# Nanobody substitutions against a DUF4145 domain protein

The starting design was a 117-residue nanobody set against a largely helical surface of a DUF4145 domain-containing protein from Acetobacterium. All structures and binding outcomes here were computed, not measured.

Target sequence: MKSNYEFLGDHFPALAMMGSLAEDYLYTDGNSCIIKLGLFGETIVNFMMELDNVEPPLMENTHANRIKVLKKEGLIAPGIDDIFYALRKARSKAVHQGYDSYDDAVILLEMAYNLGVWFMQVYGDYAYESVFPPPS

Starting nanobody: QVQLQESGGGLVQPGGSLRLSCAASGSTSDIDIMGWYRQAPGKQRELVAAIFDDGSLGYADSVKGRFTISRDNAKNTVYLQMNSLKPEDTAVYYCTAFILSTNTDYWGQGTQVTVSS

Predicted structure:
């Protein structure tokens, strides 16, 4: 079976690798799955900053502050902010507290997939439609 | 700047083995992710395997159990050991690298793998 994240590979090969690896860890290492999904979200934020030529935050150049700048610029669609927040908070718990929850990893994997679809539609292939699972 | 050079492709019979190499040169200390994509004629490019700087790695379902990705940090080289090759594995195999800090992808020129009787 192909990864649900392969649709990103032509435009954003690193994002496809991050999402696919997170999927591989889902059943065996929920901690690693969550950490890779946090990296996926952070990398999308960094692409958005670069592709829209957004100036870095005036204060500390942290992931959280980059999200705030993008939000202030009106670049984050409604509901997408919640996904960025969920991924960031979960990664922090996974890194600092060893957080490992299969149920939460499943939810975060779906949220990250929806973020990837949105990102592709805005920054990659504007006509992309989510075909998950792919048409037979 | 990073340059990627693939080697090890060729013609092999079904059931045979090949080992691909991808040597990175240039500013290699910052490479966070290396991996392999492949593209058969008339098909979309597909992810085959990836390895991250923390040692985590993964595979496409179609190659699990047959292919092994590994890295030699001393040589800045990533390998793809391909066993039990099938005609469906015929493709150009591309090495890729990603640097998180510059948000930059690098690609090799590709190496042809042909699995045919």
């Amino acid at each position: 079976m192909k990864s649900n994240y392969e649709f990103l590979g032509d435009h954003f090969p690193a994002l496809a690798m991050m999402g696919s690896l997170a999927e591989d860890y889902l059943y065996t290492d929920g901690n690693s799955c969550i950490i890779k999904l946090g990296l996926f979200g952070e990398t999308i934020v960094n692409f958005m900053m670069e592709l829209d030529n957004v100036e870095p935050p005036l204060m500390e150049n942290t992931h959280a502050n980059r999200i705030k700048v993008l939000k202030k610029e009106g670049l984050i669609a409604p509901g997408i902010d919640d996904i960025f927040y969920a991924l960031r908070k979960a990664r922090s718990k996974a890194v600092h507290q060893g957080y490992d929850s299969y149920d939460d990893a499943v939810i975060l994997l779906e949220m990250a997939y929806n973020l990837g679809v949105w990102f592709m539609q805005v920054y990659g292939d504007y006509a992309y439609e989510s075909v998950f699972p792919p048409p037979s | 700047q990073v340059q990627l050079q693939e080697s090890g492709g060729g013609l092999v019979q079904p059931g045979g083995s090949l080992r691909l190499s991808c040597a990175a040169s240039g500013s290699t200390s910052d490479i966070d992710i290396m991996g392999w994509y492949r593209q058969a004629p008339g098909k979309q490019r597909e992810l085959v395997a990836a390895i991250f700087d923390d040692g985590s790695l993964g595979y496409a379902d179609s190659v699990k159990g047959r292919f092994t990705i590994s890295r030699d940090n001393a040589k800045n080289t990533v390998y793809l050991q391909m066993n039990s090759l099938k005609p469906e594995d015929t493709a150009v195999y591309y090495c890729t690298a990603f640097i998180l800090s510059t948000n930059t992808d690098y690609w090799g020129q590709g190496t042809q793998v042909t699995v045919s009787s």

Numbering runs sequentially along each chain, without an antibody scheme. The binder's framework lay over target Pro13 and Met17. In CDR2, Phe52 rested on target Met18, Leu21 and Lys36, while Asp54 formed a salt bridge with that lysine. CDR3 stretched from target Pro13 to Glu50. Every substitution was made in the binder, and each candidate was compared with its parent, the best design up to that point.

## CDR2 and CDR3 against the helices

The first candidate carried Gly58Asn, at a CDR2 glycine that only grazed target Leu21 and Asp24. Predicted affinity worsened sharply. The asparagine hydrogen-bonded to target Ser20 and Asp24 and packed against Ser20 and Leu21, while binder Phe52 and Ser56 let go of target Lys36. These contacts did not readily explain so large a drop, and the starting design remained the parent.

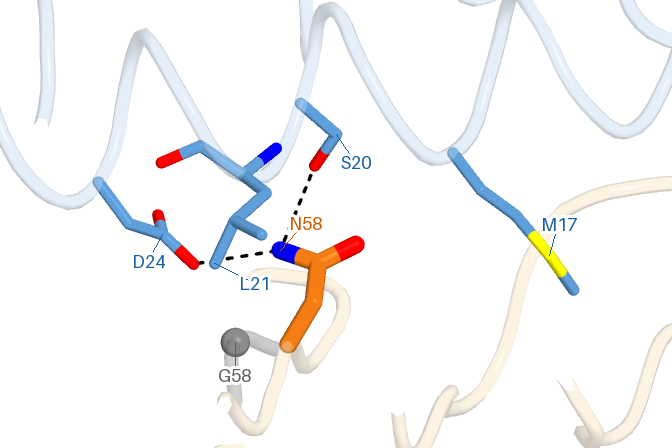
Gly58Asn beside target Met17, Ser20, Leu21 and Asp24, with the old residue gray, the new one orange and the target blue. Throughout, dashed lines are the polar contacts of just the one model drawn; the description keeps to bonds found in a majority of the models.

Asn103Ala shortened a CDR3 residue that lay against target Asn46 and Phe47 and hydrogen-bonded to Glu50. The model found it favorable to binding, and this candidate became the parent. Alanine gave up the hydrogen bond but kept the packing, and binder Leu100 gained contact with target Thr43 and a backbone hydrogen bond to Asn46. The smaller residue may have let the loop settle against the helix.

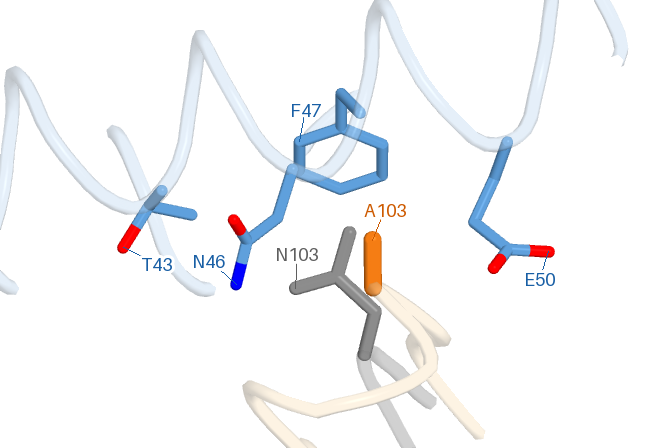
Asn103Ala with target Thr43, Asn46, Phe47 and Glu50.

Phe98Gln replaced a CDR3 ring nestled among target Ala14, Met18, Thr43 and Phe47. Under this substitution, predicted binding was much worse. Glutamine reached only target Ala14 and Met17. A flexible, polar amide was probably a poor filler for a mostly nonpolar site lined by residues from two helical stretches.

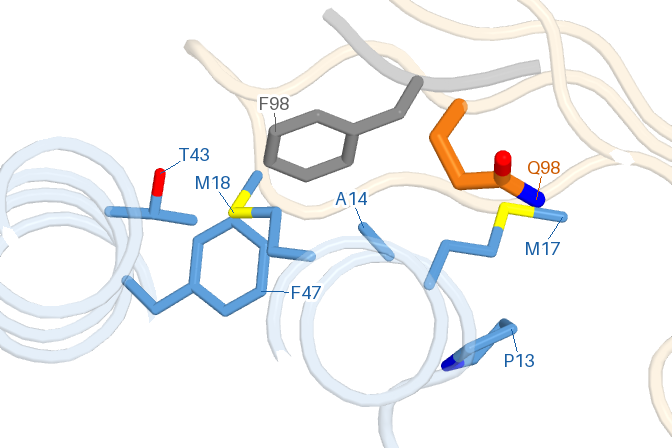
Phe98Gln with target Pro13, Ala14, Met17, Met18, Thr43 and Phe47.

Leu100Thr altered the CDR3 leucine that packed against target Leu39 and Thr43 and bonded through its backbone to Asn46. This candidate was predicted to bind more weakly than the parent. The backbone bond survived but the packing vanished, suggesting that threonine was too short and polar to cover that patch.

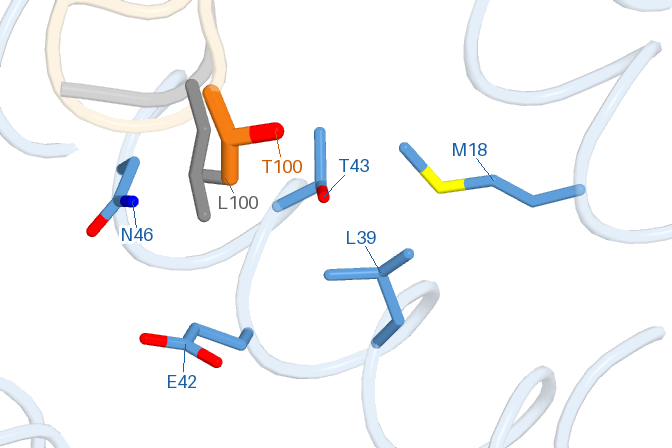
Leu100Thr with target Met18, Leu39, Glu42, Thr43 and Asn46.

## The surface around target Met17 and Met18

Gly35Ser and Phe98Met came together, changing a CDR1 glycine that brushed target Met17 and the ring between target Met18 and Phe47. The prediction was for a far worse binder. The nanobody shifted, leaving the serine without a steady contact and the methionine just skimming target Thr43. Loss of the ring was a plausible cause, though the serine could have contributed.

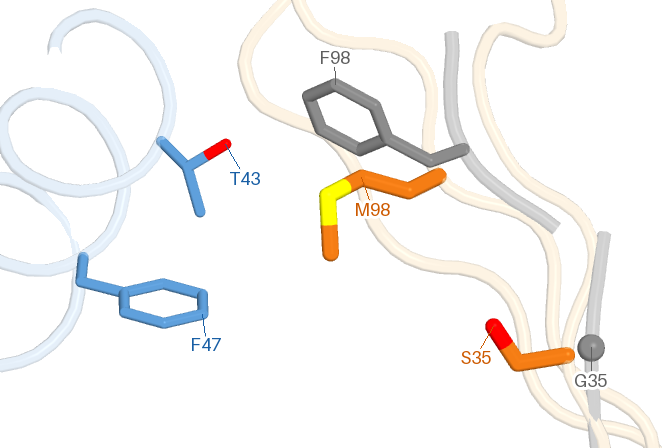
Phe98Met and Gly35Ser with target Thr43 and Phe47, the old binder laid onto the new pose.

Ala50Leu and Leu100Phe enlarged a CDR2 residue resting on target Met17 and the leucine on target Leu39 and Thr43. Computed affinity fell steeply. The model could not place this binder with confidence. Added bulk may have crowded the interface at either site.

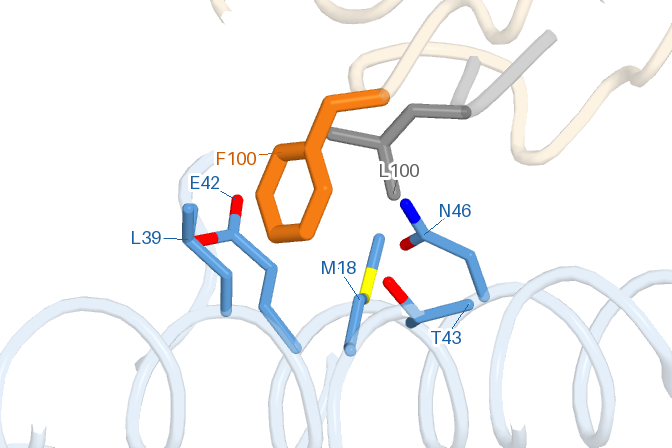
Leu100Phe with target Met18, Leu39, Glu42, Thr43 and Asn46.

The next candidate combined Phe52Ile and Asp105Ile. In the parent, Phe52 spanned target Met17, Met18, Leu21, Lys36 and Leu39, while CDR3 Asp105 lay on target Pro13 and hydrogen-bonded to the Ala14 backbone. The pair appeared strongly unfavorable to predicted binding. No reliable arrangement emerged. Isoleucine offers neither a flat ring nor a hydrogen-bonding side chain, so either loss could have mattered.

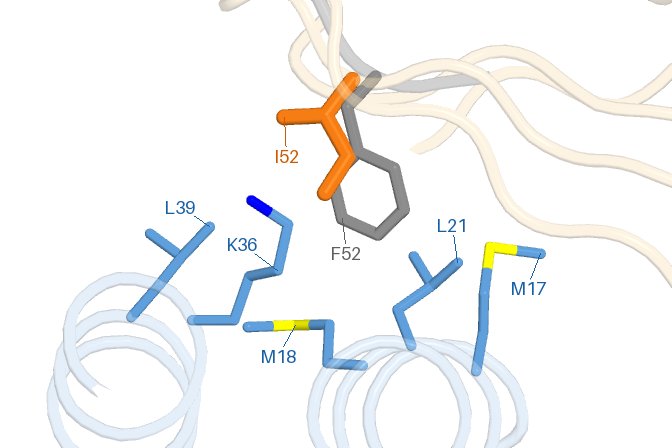
Phe52Ile with target Met17, Met18, Leu21, Lys36 and Leu39.

Thr96Gln and Ser101Thr changed CDR3 residues in only faint contact with the target, the first at Met17 and the second at Asn46 and Glu50. With both in place, modelled binding was much worse. The new residues stayed just as marginal, while binder Ile33 lost target Met18 and binder Tyr37 lost Met17. An indirect disturbance of packing was possible, but the cause was unclear.

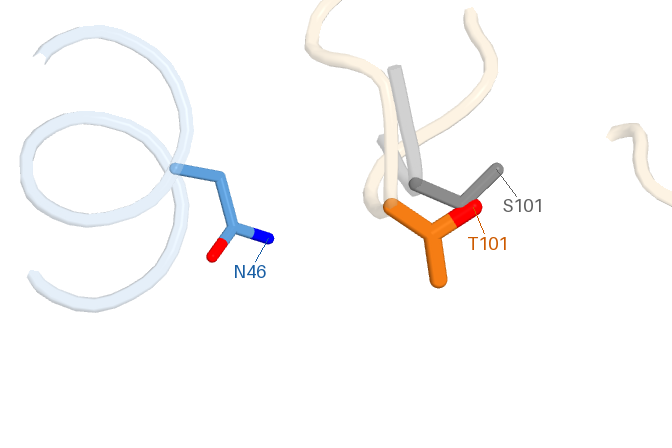
Ser101Thr beside target Asn46.

## The CDR3 base at target Pro13, and the CDR2 edge

Leu57Thr and Asp105Thr replaced a CDR2 leucine that grazed target Leu21 and the aspartate on target Pro13 and Ala14. This candidate was expected to bind about as strongly as the parent, which was retained. Thr57 remained peripheral, and Thr105 kept the Pro13 packing without the hydrogen bond. Neither that bond nor the negative charge seemed essential in this pairing.

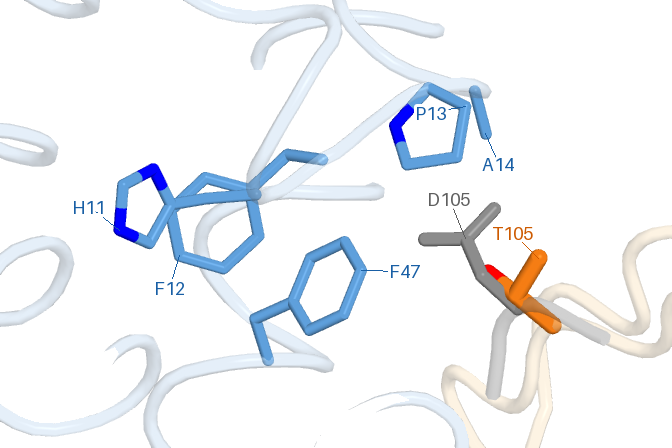
Asp105Thr with target His11, Phe12, Pro13, Ala14 and Phe47.

Asp105Ala cut the same aspartate, on target Pro13 and Ala14, back to a methyl group. The result was probably a much worse binder, by the model's estimate. Alanine made no lasting contact, and binder Phe98 moved from target Met18 and Thr43 toward Pro13 and Met17. A side chain reaching Pro13 may have helped hold the ring in place.

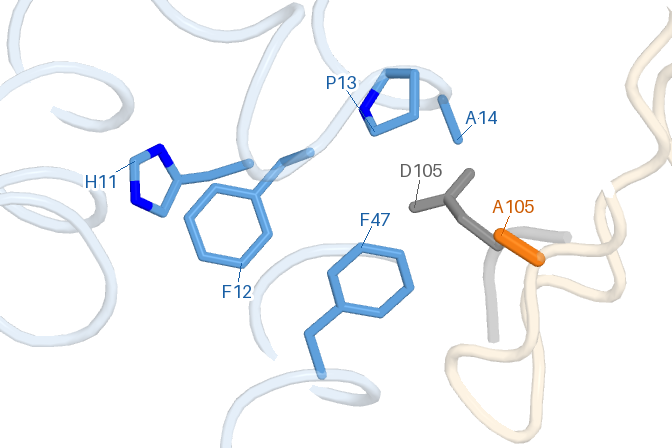
Asp105Ala with target His11, Phe12, Pro13, Ala14 and Phe47.

Ser56Gly and Asp105Gly removed a CDR2 hydroxyl bonded to target Lys36 and the side chain lying on target Pro13. Predicted affinity dropped heavily. Gly56 merely brushed target Tyr25, Gly105 had no stable partner, and binder Phe98 again traded target Met18 for Pro13 and Met17. This echoed the alanine result, although the Ser56 substitution may have added to it.

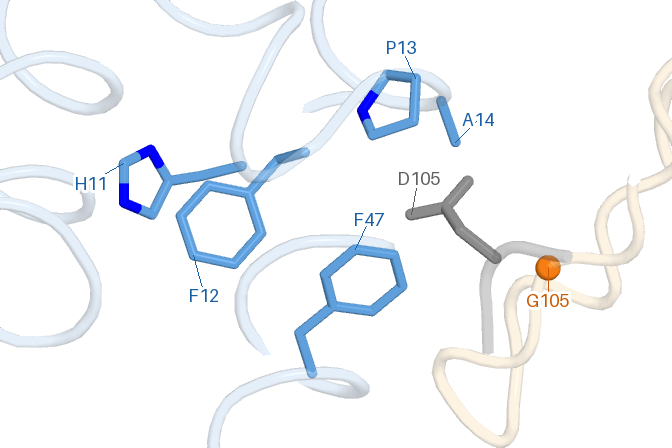
Asp105Gly with target His11, Phe12, Pro13, Ala14 and Phe47.

## Aromatic and acidic contacts

Phe52Leu and Phe98Arg replaced the two rings that shared target Met18, one extending toward Leu21 and the other toward Phe47. In the model, the combination was highly unfavorable to binding. Its placement on the target was uncertain. A charge in a nonpolar site and a smaller CDR2 side chain were both plausible liabilities.

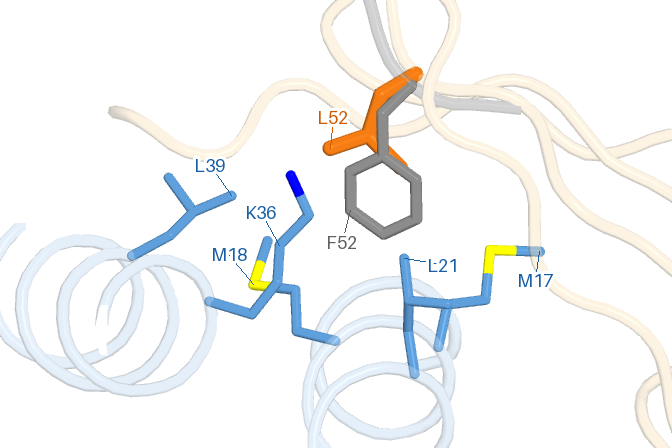
Phe52Leu with target Met17, Met18, Leu21, Lys36 and Leu39, the variant laid onto the earlier pose.

Phe98Ser put a small hydroxyl in place of the ring among target Ala14, Met18, Thr43 and Phe47. Predicted binding was worse. Serine only skimmed target Ala14 and Met17, while binder Ile33 and Leu100 picked up nearby packing. Those neighbors probably could not replace the ring, though the contacts did not show why serine cost less than glutamine.

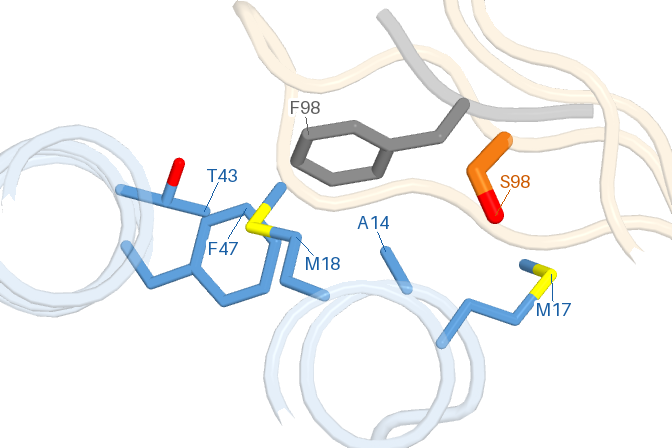
Phe98Ser with target Ala14, Met17, Met18, Thr43 and Phe47.

Asp54Gln and Asp105Glu altered the salt-bridge partner of target Lys36 and the aspartate on target Pro13 and Ala14. The candidate was computed to bind far more weakly than the parent. Glu105 preserved the earlier contacts, whereas Gln54 had no steady partner. The lost salt bridge was the more obvious suspect, but neither substitution was tried alone.

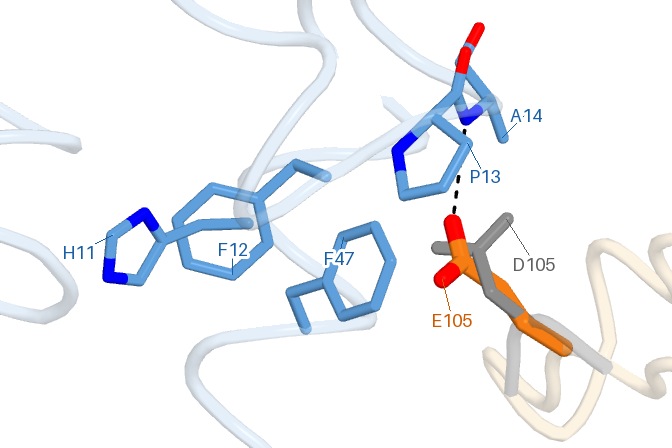
Asp105Glu with target His11, Phe12, Pro13, Ala14 and Phe47.

Phe52Asn changed only the ring spanning target Met17, Met18, Leu21, Lys36 and Leu39. The model pointed to a far worse binder. It found no dependable pose, as with the pairs containing isoleucine or leucine here. This broad, greasy patch likely needed the wide face of a ring.

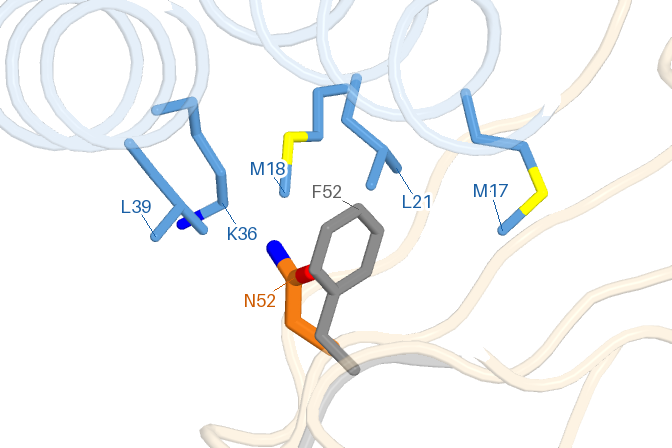
Phe52Asn with target Met17, Met18, Leu21, Lys36 and Leu39.

## The CDR2 flank and the CDR3 loop

Gly58Asn was paired with Thr102Ile, at residues in slight contact with target Leu21 and Glu50, respectively. Predicted affinity improved, and this candidate became the parent. Asn58 again bonded to target Ser20 and Asp24 and packed against Ser20 and Leu21. Binder Ser56 switched from target Lys36 to Tyr25, while Ile102 stayed marginal. Since Gly58Asn alone had fared badly in the starting design, the gain could have reflected Ile102, the inherited Ala103, or their interplay with Asn58.

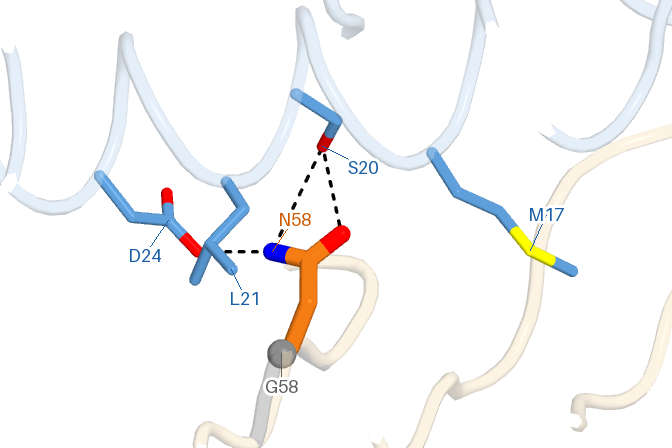
Gly58Asn with target Met17, Ser20, Leu21 and Asp24.

Phe98Tyr added a hydroxyl to the ring packed against target Ala14, Met18, Thr43 and Phe47. It proved very unfavorable to modelled binding. Tyrosine kept those partners, but binder Leu100 lost target Thr43 and Asn46, and binder Phe52 lost target Leu39. The site seemed too snug or too nonpolar to accept the hydroxyl without displacing neighbors.

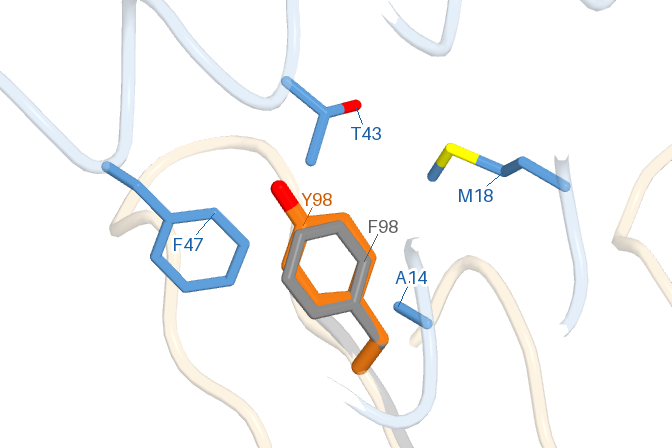
Phe98Tyr with target Ala14, Met18, Thr43 and Phe47.

Phe98Tyr was then combined with Ala103Asn, changing that same ring and the alanine on target Asn46 and Phe47. Under the pair, predicted binding was much worse. Asn103 regained its hydrogen bond to target Glu50, but Tyr98 lost Thr43, and binder Leu100 and Phe52 suffered the same losses as before. The restored bond evidently did not offset the disturbed packing.

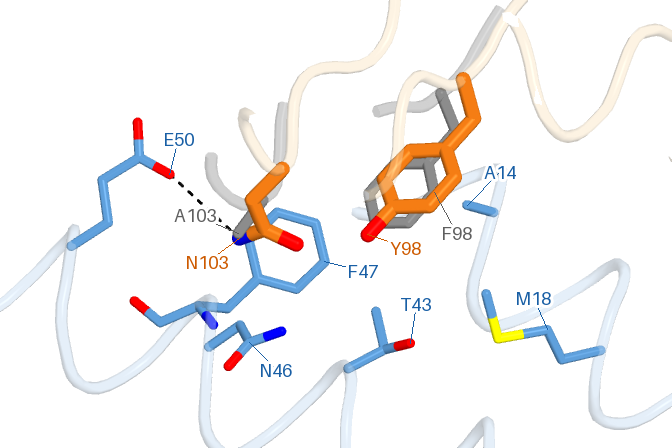
Phe98Tyr and Ala103Asn with target Ala14, Met18, Thr43, Asn46, Phe47 and Glu50.

## The whole interface

The best design carried Gly58Asn, Thr102Ile and Asn103Ala. It was predicted to bind far better than the start, with a confidently modelled interface.

Final nanobody: QVQLQESGGGLVQPGGSLRLSCAASGSTSDIDIMGWYRQAPGKQRELVAAIFDDGSLNYADSVKGRFTISRDNAKNTVYLQMNSLKPEDTAVYYCTAFILSIATDYWGQGTQVTVSS

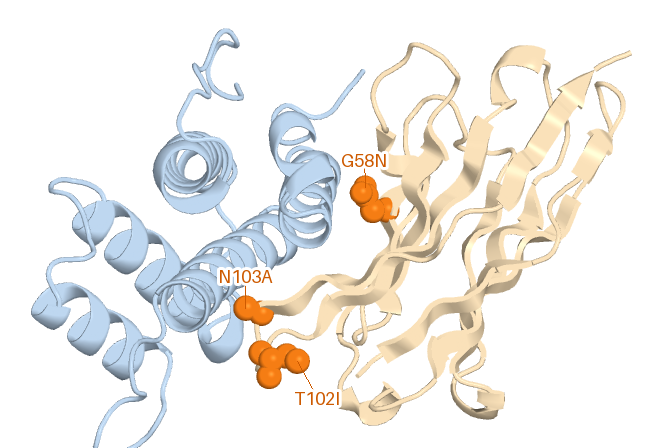
The final complex, with the target pale blue, the binder pale orange and side chains that differ from the start as orange spheres.

The predictions favored phenylalanines at binder positions 52 and 98, flanking target Met18 and covering the nonpolar surface from Leu21 to Phe47. They preferred leucine to threonine at 100, against target Thr43, and alanine to asparagine at 103, even at the cost of a hydrogen bond. Position 105 appeared to need a side chain reaching target Pro13, with aspartate or possibly threonine serving.

Around that core, the favored design kept binder Tyr37, Leu47, Ala50 and Trp107 over target Pro13 and Met17, and Asp54 paired with target Lys36. Asn58 bonded to target Ser20 and Asp24 but was favored only alongside Ile102 and Ala103. The predictions argued against replacing either ring, even with tyrosine at 98, against shrinking position 105 to alanine or glycine, and against trading nonpolar packing for an extra hydrogen bond.